Student: The target is a DUF1942 domain-containing protein.

Target sequence: MKTSPLILLLLVLPCISLQAKEPARVLDPIEKSAKHPKGVDLKLMSTDKTYGYSDQNAIKVGSKEEFGGPGAEREYLSSLLDSKGKPITFKRLASGGNSPDGKPLDIYEVTLSDGSKVILWLNMYYPKNKPAKQPAPVGFYKKKS

Starting antibody Fv, numbered sequentially along each chain: VH: QVQLQQSGADLVRPGASVKLSCTASGFDLIFYLIHWVKQRPEQGLEWIGRINFQIGEMKYAPKFQDKATLTADTSSNTAYLQLSSLTSEDTAVYYCGRMSTDMSWGQGTTLTVSS VL: DIVMTQSQKLMSTSVGDRVSITCKASQIIGDYLAWYQQKPGQSPKPLIYLESDRETGVPDRFTGSGSGTDFTLTINNVQSDDLADYFCLQTASPPYTFGAGTKLELK

Tutor: Every structure and binding outcome here is computed, and none is measured.

Student: What happens with VH Q54D and VH E57H?

Tutor: Predicted binding is reduced, so the starting design remains the current lead. In CDR-H2, VH Q54 lies against the target's V26 and I119 and hydrogen-bonds to the I119 backbone. The shorter aspartate touches A24 and R25 instead. VH H57 removes a negative charge near target D55 and hydrogen-bonds to it, but the salt bridge from VH K59 to D55 disappears. Losing the hold on I119 may outweigh any relief from repulsion.

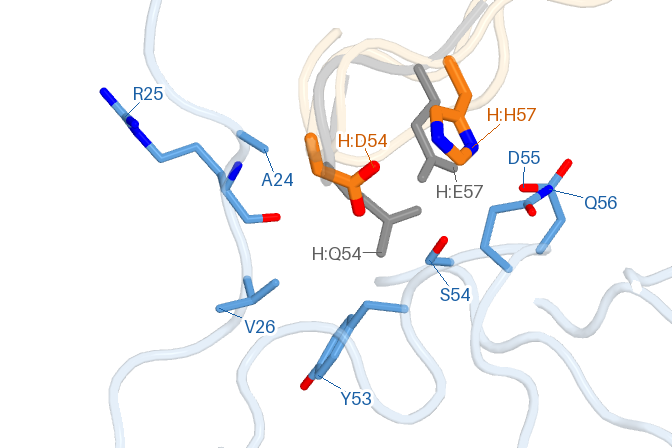
VH Q54D and E57H near target A24 to V26 and Y53 to Q56, with old side chains gray, new ones orange and target residues blue. Dashes in these pictures mark polar contacts in a single prediction; some don't hold up in repeat predictions, and the text doesn't count them.

Student: So residues without VH or VL belong to the target. What about VH I55V with VL S93F?

Tutor: Yes. This mutant outperforms the start in silico and becomes the current lead. VH V55 keeps the isoleucine's contacts with Y53 and S54 and adds T50. In CDR-L3, VL S93 only grazes S95, whereas phenylalanine rests against P104. Aromatic rings pair well with proline, which could explain the gain, though either change may contribute.

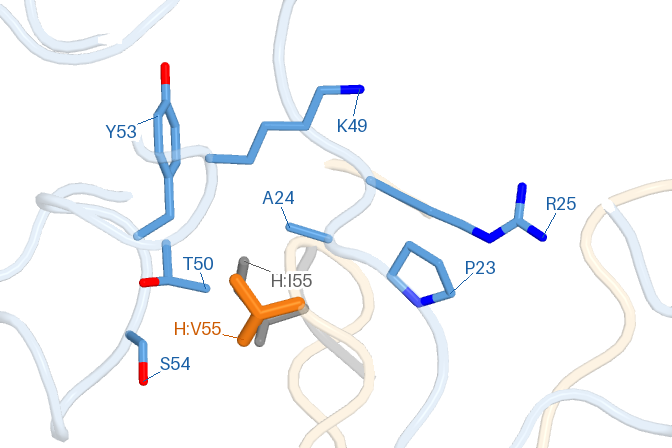
VH I55V with target T50, Y53 and S54.

Student: And VH L33H with VL L50V?

Tutor: The predicted effect is strongly negative, and the complex cannot be modelled reliably. In the current lead, VH L33 of CDR-H1 sits against I107 and W121, and VL L50 of CDR-L2 against R92. A polar histidine probably suits that hydrophobic patch poorly, and valine has less reach than leucine.

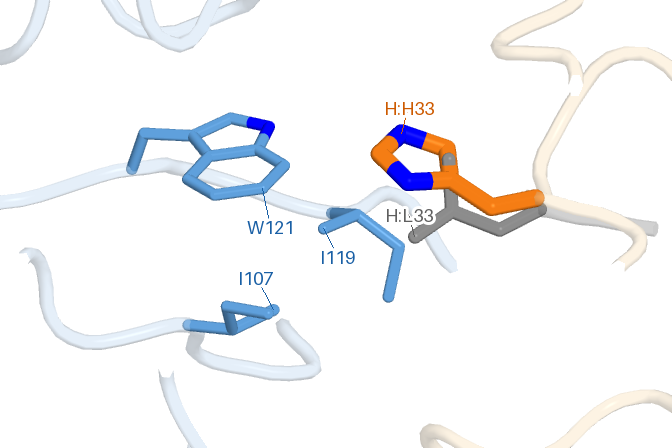
VH L33H with target I107, I119 and W121.

Student: How do VH E57Y and VH M99I fare?

Tutor: They are predicted to bind far worse, with no dependable placement on the target. VH E57 normally hydrogen-bonds to S54, while VH M99 in CDR-H3 nestles against L93, A94 and I107. Isoleucine is hydrophobic too, but branches near the backbone and may not fit where flexible methionine does. The bulky tyrosine could equally be responsible.

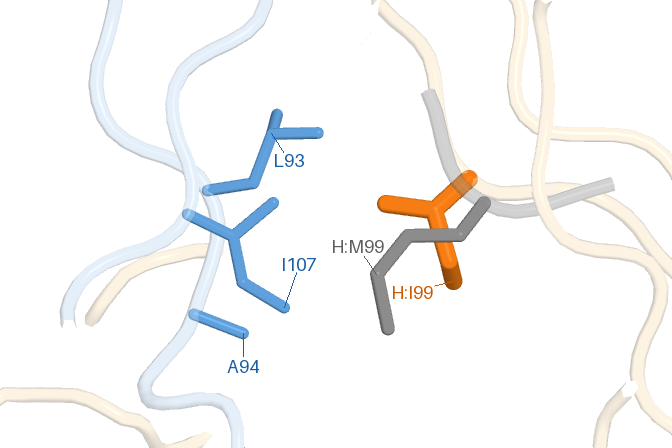
VH M99I laid onto the earlier design's pose, with target L93, A94 and I107.

Student: What about VH Y32W, VH F53Y and VL Y32L together?

Tutor: Predicted binding is sharply reduced. VH W32 extends the tyrosine's contact with K117 to E109 and I119, while VH position 53 gives up a faint contact with R25. In CDR-L1, VL Y32 hydrogen-bonds to R92 and D106. Leucine cannot, and retains only packing against A94 and S95. The hydrogen bonds from VL T91 and A92 to S95 also go, as does that from VH S100 to E109. Extra bulk apparently cannot make up for this polar network.

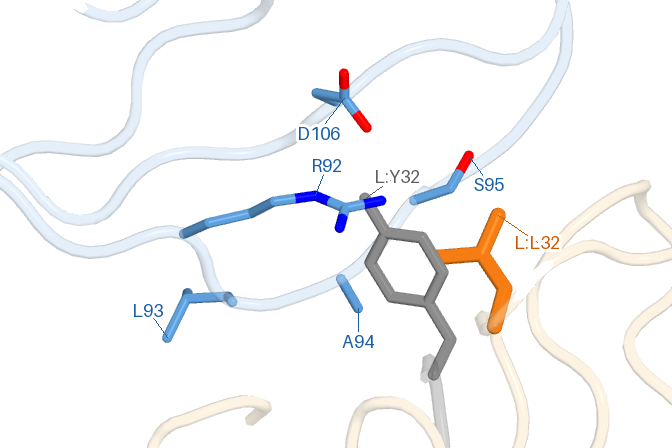
VL Y32L with target R92 to S95 and D106.

Student: What do VH S100T and VH T101L do?

Tutor: The mutant is far inferior by the score. Both original CDR-H3 residues hydrogen-bond to E109, and VH T101 also touches K91 and L93. Afterwards, VH T100 merely brushes L93 and VH L101 has no consistent contact. VH Y32 picks up a bond to E109, but VL Y32 loses R92. The carboxylate of E109 seems to need precisely placed donors, since keeping a hydroxyl at VH position 100 does not preserve its bond.

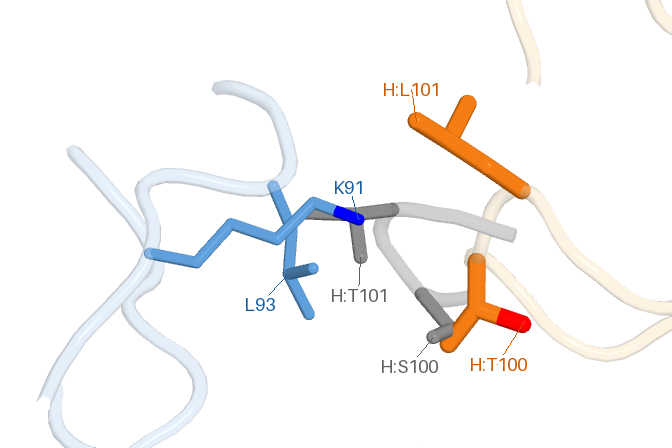
VH S100T and T101L with target K91 and L93, the old binder laid onto the new pose.

Student: How about VL Y32E and VL F93N?

Tutor: Predicted binding is reduced. VL E32 forms a salt bridge with R92 and a hydrogen bond to S95, but gives up the ring's packing and brings negative charge close to D106. Tyrosine can serve both oppositely charged neighbours, whereas glutamate suits only one. VL N93 also loses P104 and scarcely reaches G97.

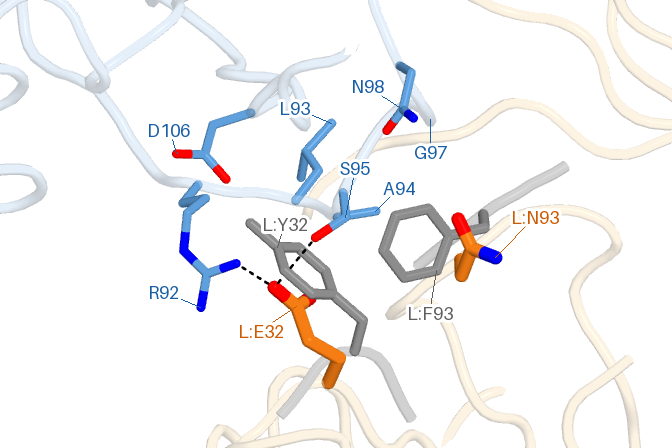
VL Y32E and F93N with target R92, S95, G97 and D106.

Student: And VH I30L with VL Y32E?

Tutor: That pair underperforms badly in silico. VH position 30, in CDR-H1, touches R25 with either side chain. VL E32 again pairs with R92 while sitting near D106, and VL F93 loses P104. Repulsion may contribute, but the contacts do not explain why this drop is larger.

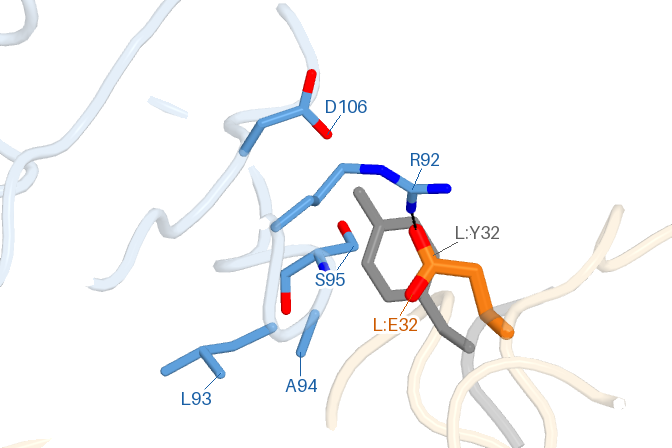
VL Y32E with target R92 to S95 and D106.

Student: What comes of VH L33Y, VH G56N and VH E57Y?

Tutor: The predicted effect is heavily negative, and no trustworthy pose emerges. Tyrosine may be too large for the spot VH L33 fills beside I107 and W121. VH G56 has no lasting contact to lose, and VH E57 supplies the bond to S54. Each change at VH position 33 so far, and each use of VH E57Y, accompanies a steep drop, so I cannot separate them.

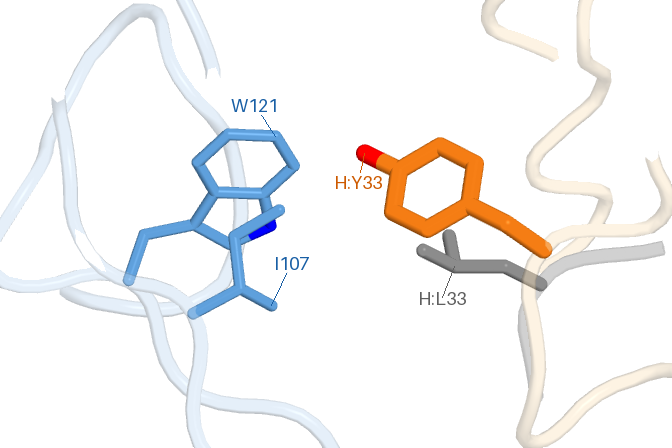
VH L33Y with target I107 and W121.

Student: What if VH G56D is paired with VL Y32E?

Tutor: It is predicted to bind worse. VH D56 gains a salt bridge with R25 where glycine offers nothing. VL E32 engages R92, A94 and S95 but remains near D106, while VL A92 loses its bond to S95 and VL F93 leaves P104. The new charge pairs apparently fail to repay that disruption.

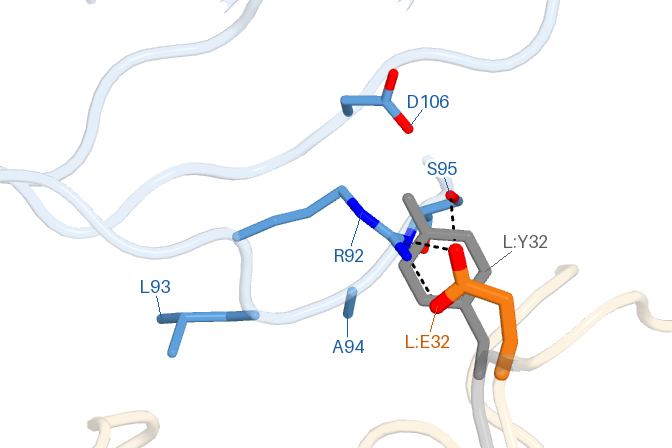
VL Y32E beside target R92, A94, S95 and D106.

Student: What about VH F31Y and VL Y32F?

Tutor: This mutant is inferior by the score. Adding a hydroxyl to VH F31 in CDR-H1 keeps V118 but loses L27. Removing the hydroxyl from VL Y32 preserves packing on R92, A94 and S95 but ends the hydrogen bonds to R92 and D106. VL F93 also loses P104. I infer that a hydroxyl is useful between those charges and less welcome among hydrophobic residues, though neither change appears alone.

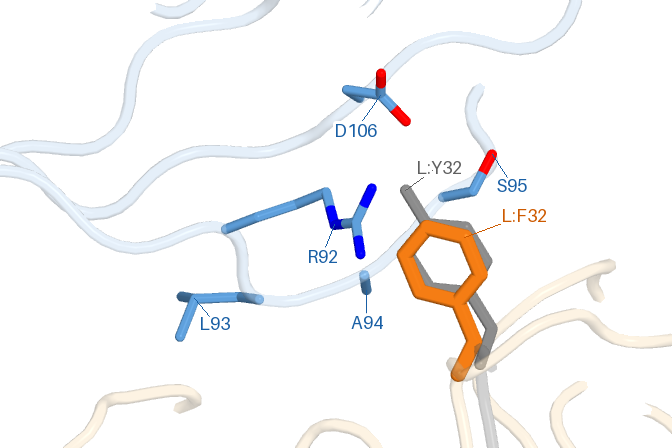
VL Y32F with target R92 to S95 and D106.

Student: And VH G56Y with VL Y96M?

Tutor: Predicted binding is essentially unchanged, and the current lead stays. VH Y56, like the glycine, finds no stable partner. In CDR-L3, methionine replaces the hydrogen bond from VL Y96 to the S95 backbone with a glancing contact. Other contacts lapse too, including VL T91's bond to S95, and it is unclear why this costs so little.

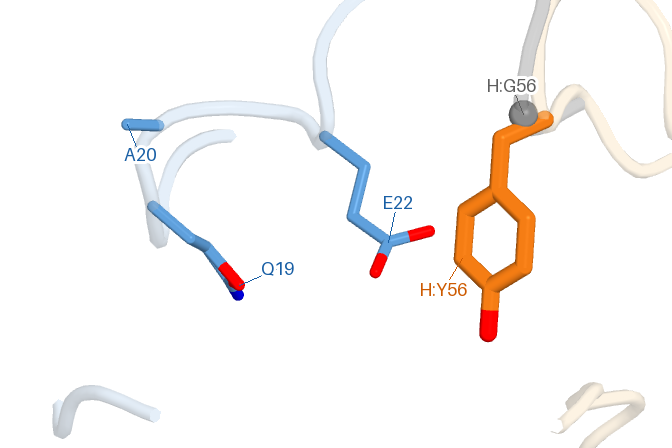
VH G56Y with target Q19, A20 and E22.

Student: How does VH Y32R do with VL Y32E?

Tutor: Predicted binding is greatly reduced, and the pose is too uncertain to read. The mutant removes the VH ring that lies against K117 and the VL ring that links R92 and D106. Arginine might repel K117, and glutamate might repel D106, but this result cannot distinguish them.

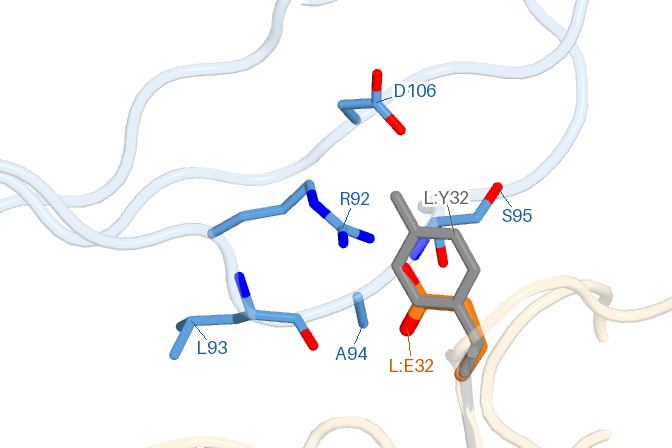
VL Y32E laid onto the earlier design's pose, with target R92 to S95 and D106.

Student: What about VH I30T and VH E57R?

Tutor: Predicted binding is improved, and this becomes the current lead. VH E57 hydrogen-bonds to S54 but puts a negative charge beside D55. Arginine instead forms a salt bridge with D55 and lies along Q56, although VH R50 loses its own bridge to D55. VH T30 touches R25 more lightly than isoleucine does, and VL F93 slips off P104. Turning repulsion into attraction is the likeliest explanation, without being isolated.

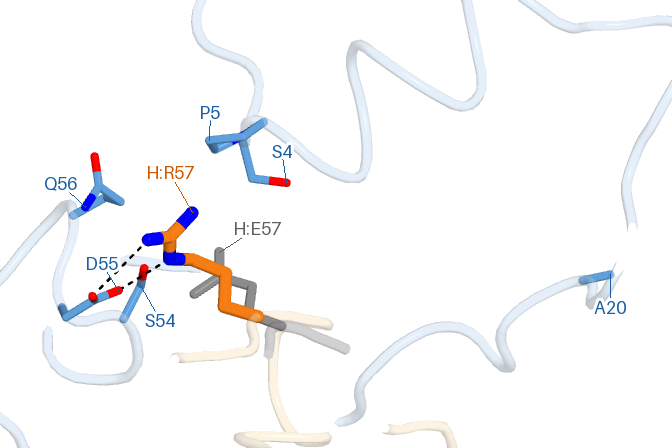
VH E57R with target S54, D55 and Q56.

Student: And VH M99H, VH S100E and VL Y32E?

Tutor: They underperform by a wide margin in silico, with no credible pose. Histidine replaces the methionine that contacts hydrophobic L93 and A94. Glutamates replace the hydrogen-bond partners of E109 and D106, so each would probably face another acid.

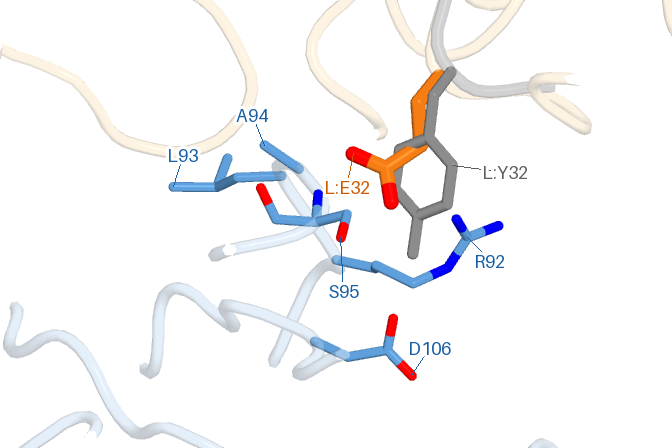
VL Y32E and target R92 to S95 and D106, with the mutant laid onto the earlier design's pose.

Student: What happens with VH S100E, VL D31K and VL Y32E?

Tutor: This mutant is predicted to bind much worse, and its placement is again unreliable. The same glutamates risk repelling E109 and D106. In CDR-L1, VL D31 normally forms a salt bridge with R92, so lysine there would presumably add another like-charge pairing.

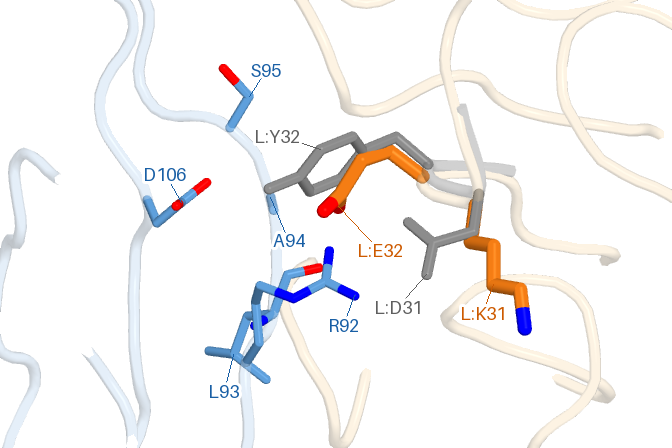
VL Y32E and D31K laid onto the earlier design's pose, near target R92 and D106.

Student: How about VH Y32R, VL A92I and VL P94L?

Tutor: The predicted effect is positive, making this the current lead. VH R32 keeps the contact with K117, reaches I119 and forms a salt bridge with E109. VL I92 retains the backbone bond to S95 and adds packing on P104, while VL L94 covers G96 and G97 as proline does. VH F31 gains a backbone hydrogen bond with I119, though VL Y32 no longer leans on R92. The gain belongs to the set, but it suggests that VL Y32E was the main liability in the earlier mutant with VH Y32R.

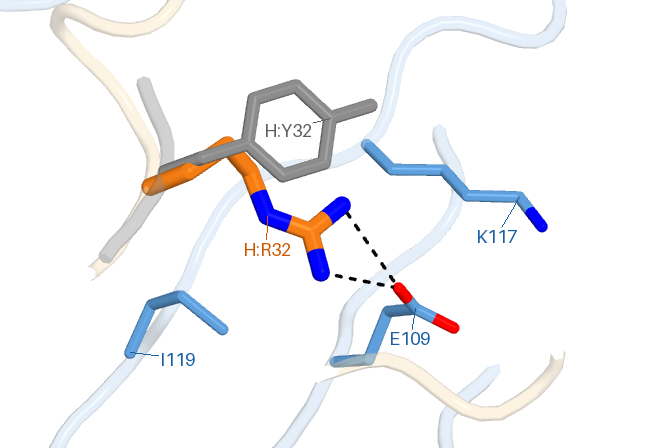
VH Y32R with target E109, K117 and I119.

Student: Which design is best overall?

Tutor: That last mutant, which is predicted to bind far better than the start and has a confidently modelled interface. It carries VH I30T, Y32R, I55V and E57R, plus VL A92I, S93F and P94L.

Final sequence: VH: QVQLQQSGADLVRPGASVKLSCTASGFDLTFRLIHWVKQRPEQGLEWIGRINFQVGRMKYAPKFQDKATLTADTSSNTAYLQLSSLTSEDTAVYYCGRMSTDMSWGQGTTLTVSS VL: DIVMTQSQKLMSTSVGDRVSITCKASQIIGDYLAWYQQKPGQSPKPLIYLESDRETGVPDRFTGSGSGTDFTLTINNVQSDDLADYFCLQTIFLPYTFGAGTKLELK

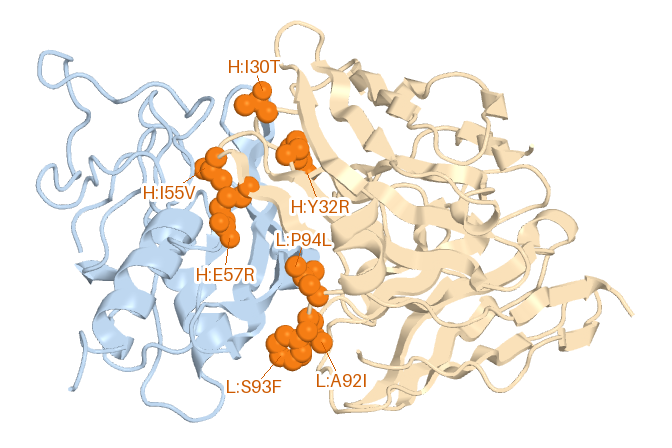
The whole final complex, with the target pale blue, the binder pale orange and side chains that differ from the start as orange spheres.

Student: So what does this target want from a binder?

Tutor: The predictions favor matching its charges individually, with arginine at VH 57 for D55, arginine at VH 32 for E109 and aspartate at VL 31 for R92. They favor small hydroxyl side chains at VH 100 and 101 beside E109, and tyrosine at VL 32, which covers A94 and S95 while bonding to D106.

The preferred hydrophobic contacts come from VH F31 on L27 and V118, VH L33 on I107 and W121, and VH M99 on L93 and A94. Larger nonpolar residues at VL 92 and 93 appear to suit P104, alongside backbone bonds from VL 91 and 92 to S95.

Since the changes always come in groups, these preferences are inferences. The predictions argue against acids facing D55, D106 or E109, against polar or differently shaped replacements at VH 33 and 99, and against giving up VL Y32, even for a salt bridge.